Client: The target is an XRE-family helix-turn-helix domain from a Bacillota DNA-binding transcriptional regulator: MTRDEFIAEVNNKLKLVRTEYGLTQDKMAVILGISKKTLVESEKGRRSIGWTEAVALVTIFQSSTILQNSFGGDPVGVVAALAFEDVEVTYPSTMGGRVWWKEIDGLGGYRIQQNIISGHYRLLDAQDHRLISSFHLSEVKDYLDSIS

The starting design is a 93-residue minibinder: SREARLATLKESIIAAKRAIRDAEKWIKFLQDENANDHHHDHDEHERNKKIIAELRKDKKKYQAALAEFVAEYRKVSGGELEAELQAVLRSNQ

How does it sit?

Consultant: All structures and outcomes here are computed, not measured. Binder W26, F29 and L30 on helix 1 and L55 on helix 2 cover the target patch around L16 and T19. Binder E33, D41, D43, E44 and D58 form salt bridges across target K13, K15, K44 and R46.

Client: Consider E33Y with D43E in the first round. Do they raise, lower or preserve binding?

Consultant: They lower predicted binding. The original acids pair with target K15 and R46. The variant cannot be placed reliably, so its contacts offer no explanation.

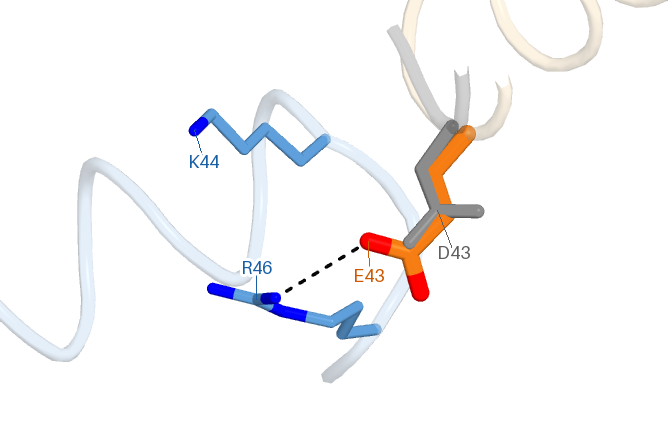
D43E near target K44 and R46, with the old side chain gray, the new one orange and target residues blue. These views use one predicted model apiece and draw its polar contacts as dashes; the description keeps to bonds found in a majority of the models.

Client: After S12M and R47E, how well does it bind?

Consultant: Probably about as well as before. Neither residue at binder position 12 makes steady contact. Binder E47 still rests against target K44 and G45 but loses arginine's hydrogen bonds to N11 and N12, suggesting those are dispensable.

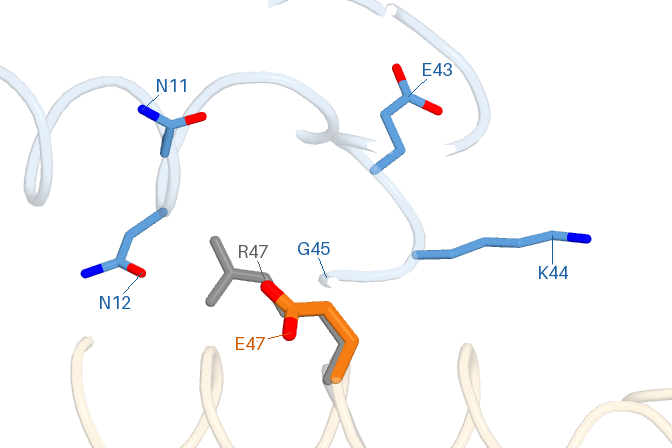
R47E near target N11, N12, K44 and G45.

Client: Would you expect R47M to destabilise the complex?

Consultant: No, it is likely stabilised. Methionine gives up the hydrogen bonds but stays against target K44, while binder A15 gains contact with target W100 and binder I51 with target L16. An uncharged, flexible chain may suit lysine's hydrocarbon stem. This becomes the best design so far.

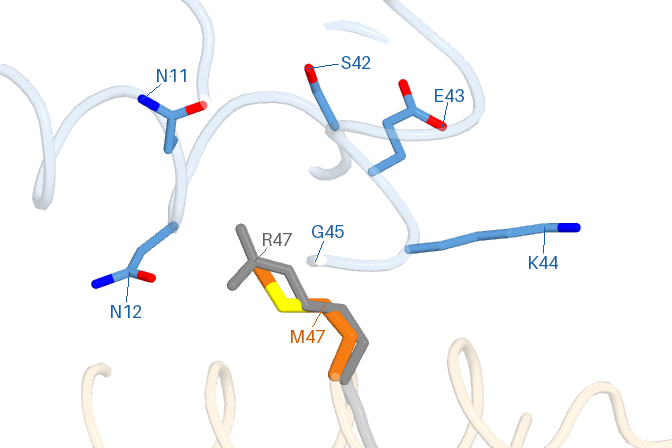
R47M near target N11, N12 and K44, with the old binder laid onto the new pose.

Client: Does adding D43H and M47E make it bind more tightly?

Consultant: No, predicted binding is far weaker. Histidine trades a salt bridge with target R46 for a hydrogen bond, glutamate replaces methionine against target K44, and binder A15 leaves target W100. Either substitution could be responsible.

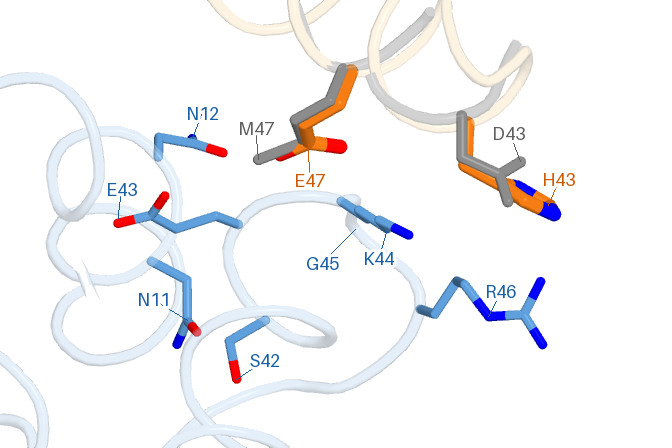
M47E and D43H near target K44, G45 and R46.

Client: Give me a call on S12R with D58A: keep, cut or indifferent?

Consultant: Cut; modelled binding worsens. In the best design so far, binder S12 hydrogen-bonds to the backbone of target V99, and binder D58 pairs with target K13. Neither replacement makes steady contact, and the binder also releases target R98.

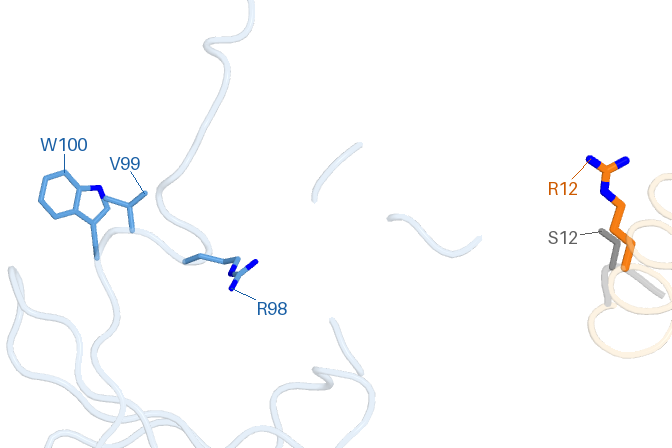
S12R near target R98, V99 and W100.

Client: What happens to affinity with D41E and D43G?

Consultant: Predicted affinity falls. Glutamate still touches target K44 but loses aspartate's salt bridges to K44 and R46. Glycine, lacking a side chain, also gives up R46. Losing charge pairing around this basic spot plausibly hurts.

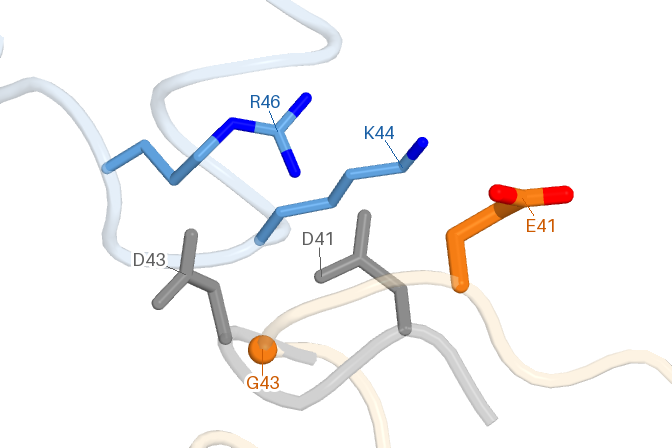
D41E and D43G near target K44 and R46.

Client: Consider S12R with D43W. Is binding raised, lowered or preserved?

Consultant: Preserved, by prediction. Arginine again loses target V99, while tryptophan replaces the salt bridge to target R46 by lying against K44 and R46. Its broad ring may compensate, so an acid at binder position 43 seems optional.

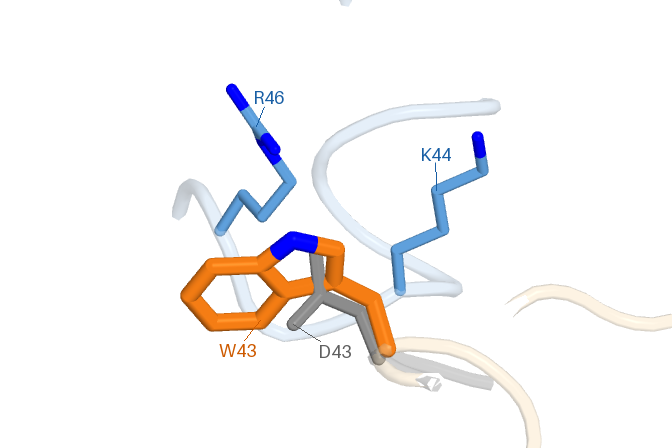
D43W near target K44 and R46.

Client: How well does it bind after A19D and A65T?

Consultant: Probably less well. These binder alanines sit against target W100, with A65 also touching I116. Aspartate only grazes target N69, and threonine finds no steady partner. Larger, more polar groups may fit this hydrophobic surface poorly.

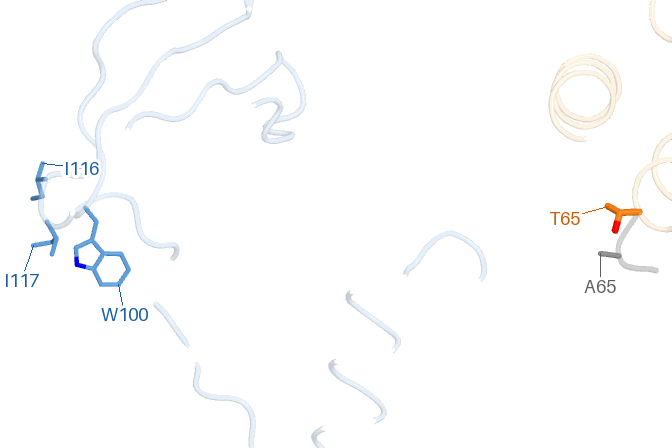
A65T near target W100, I116 and I117.

Client: Would you expect A19M with E33V to destabilise the complex?

Consultant: Yes, it is likely destabilised. Methionine contacts target N69 instead of W100, despite being hydrophobic, and valine cannot keep the salt bridge to target K15. The pairing leaves open which loss matters more.

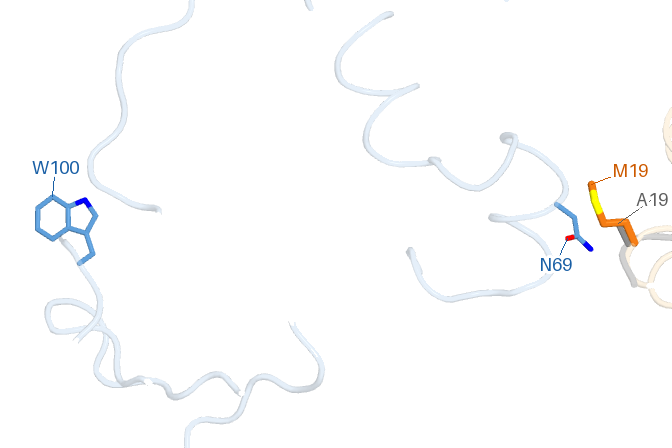
A19M near target N69 and W100.

Client: Does the E44D, E54S variant bind more tightly than the best design so far?

Consultant: Yes, it is predicted to. Binder E44 has no steady partner by this stage, whereas the shorter D44 pairs with target K44. Binder S54 keeps contact with target N12, adds a hydrogen bond to K13 and removes an acid near E9. Better charge matching may explain the gain, and both substitutions carry forward.

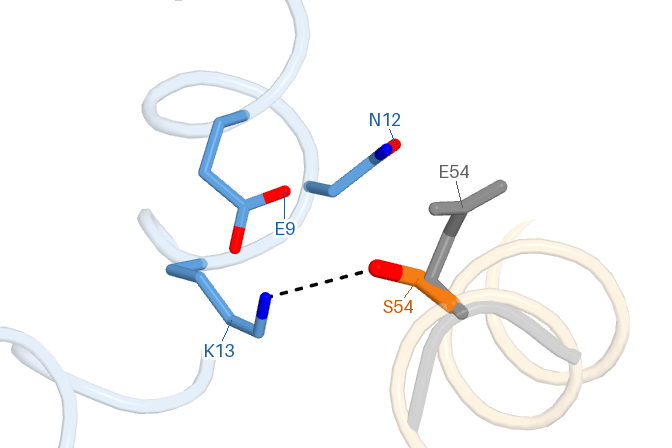
E54S near target E9, N12 and K13.

Client: Your call on A16V with E68Y?

Consultant: Indifferent; predicted binding is flat. Binder position 16 loses target W100 and position 68 loses target I116, while binder A19 gains target N69. The contacts don't clearly explain why this costs so little. Neither substitution is retained.

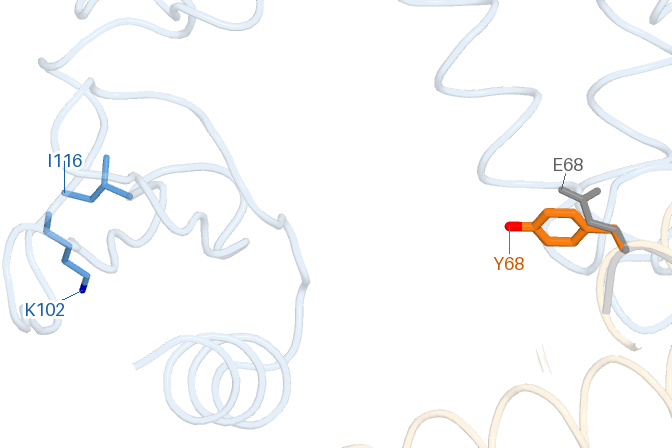
E68Y near target K102 and I116.

Client: What happens to affinity with A16Y and L55R?

Consultant: It is expected to fall. Tyrosine keeps alanine's contact with target W100, though binder A19 loses its own. Arginine still touches target L16, as leucine does, but brings positive charge beside target K13. Repulsion or crowding could be the cause.

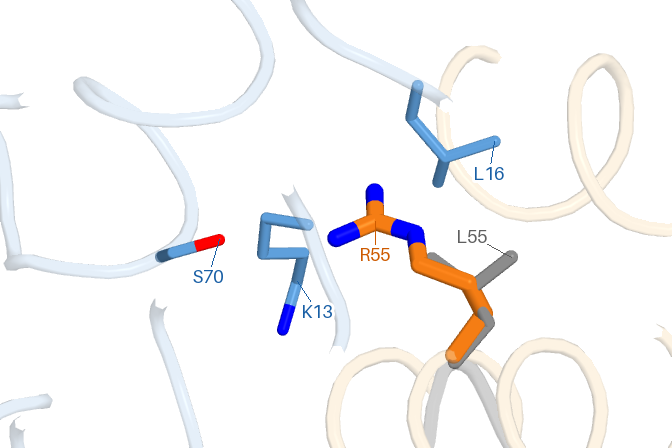
L55R near target K13, L16 and S70.

Client: Consider L30Q with M47E. What do they do to binding?

Consultant: They lower it sharply in the prediction. Polar side chains replace hydrophobic ones that rest on target L16 and K44. No dependable bound arrangement emerges, so lost packing is only a guess.

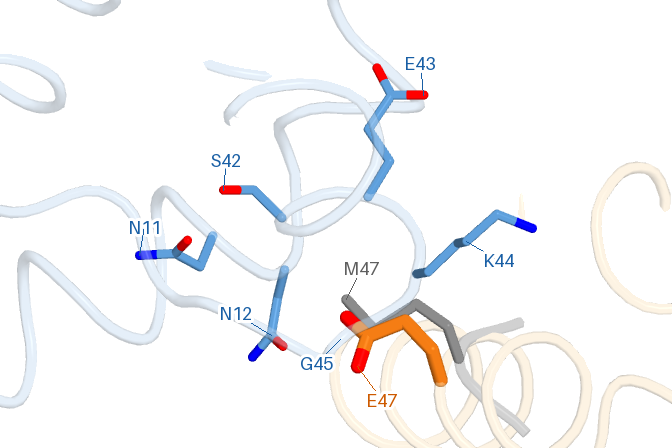
M47E near target N11, N12, K44 and G45.

Client: And how does it bind after A15K and Y62F?

Consultant: Probably better than before. Lysine keeps alanine's contact with target V99. Phenylalanine gives up tyrosine's hydrogen bond to the backbone of target N69, stays against N69 and I117, and gains W100. Dropping the hydroxyl may suit this hydrophobic surface, though neither substitution is isolated. Both join the best design so far.

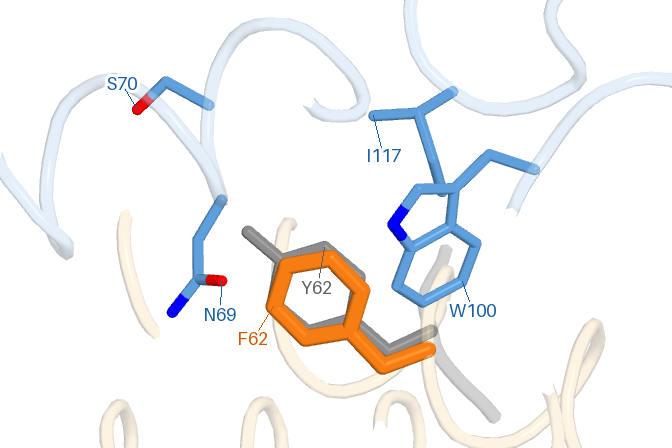
Y62F near target N69, S70, W100 and I117.

Client: Would you expect D58L with F69I to destabilise the complex?

Consultant: Yes, that is likely. Leucine avoids the like charge of target E9 but loses the salt bridge to K13, contacting N69 and S70 instead. Isoleucine loses phenylalanine's hold on target W100 and I116, perhaps because it lacks the ring's reach.

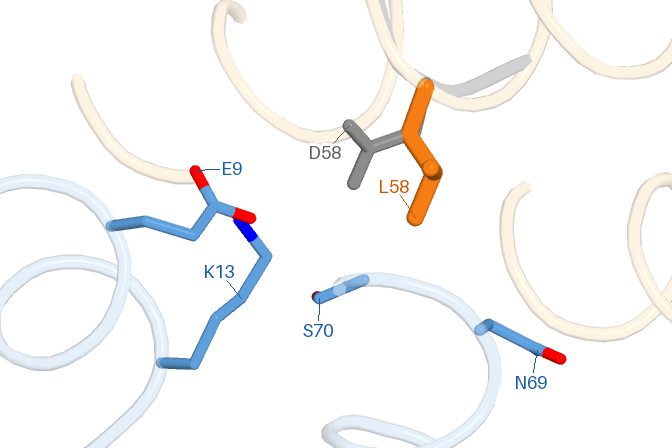
D58L near target E9, K13, N69 and S70.

Client: Does A19D alone bind more tightly than the best design so far?

Consultant: No, modelled binding is weaker. Aspartate contacts target N69 instead of W100; binder A16 also leaves W100, and binder D22 loses its hydrogen bond to N69. Methionine gives up W100 here too, so size may matter as well as charge.

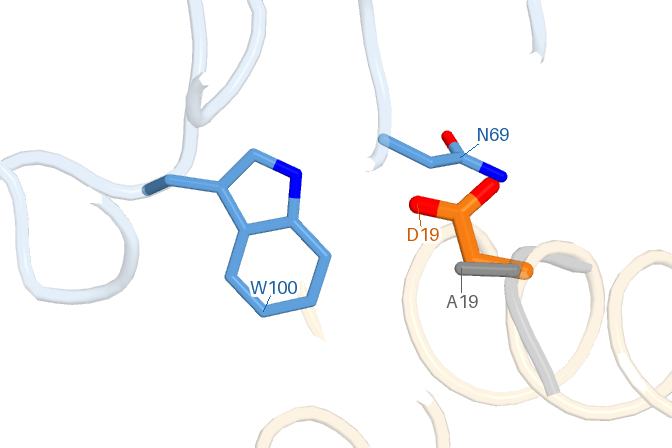
A19D near target N69 and W100.

Client: Which design comes out best overall?

Consultant: The one carrying A15K, E44D, R47M, E54S and Y62F, predicted to bind far better than the start, with a confidently modelled interface: SREARLATLKESIIKAKRAIRDAEKWIKFLQDENANDHHHDHDDHEMNKKIIASLRKDKKKFQAALAEFVAEYRKVSGGELEAELQAVLRSNQ

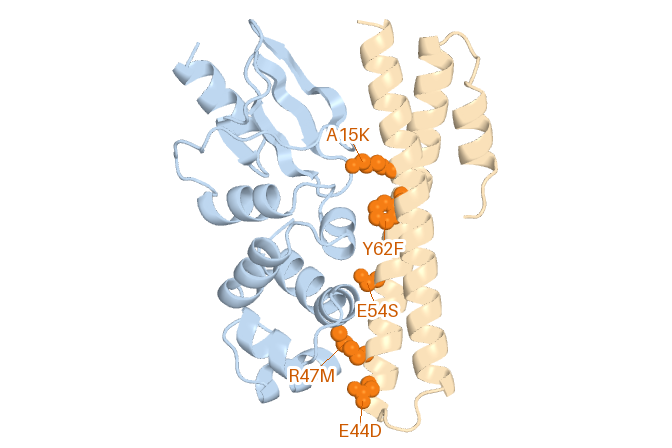
The final complex, with the target pale blue, the binder pale orange and side chains that differ from the start as orange spheres.

Client: What does this target want from a binder?

Consultant: The predictions favor hydrophobic cover on two patches. Binder W26, F29, L30, I51 and L55 cover the region around target L16 and T19. Around target W100, I116 and I117, small binder residues A16, A19 and A65 sit alongside aromatic F62 and F69.

They also favor acids facing the target's basic residues: binder D41, D43 and D44 at K44 and R46, E33 at K15, D58 at K13 and E11 at R98. Binder position 47 does best with methionine, and position 54 appears to suit a small, neutral, polar side chain.

They argue against aspartate at binder position 19 and, less directly, against bulk there, positive charge at 55, polar replacements at 30 and 65, and glutamate in place of M47. Only R47M and A19D appear alone, so the other preferences are less certain.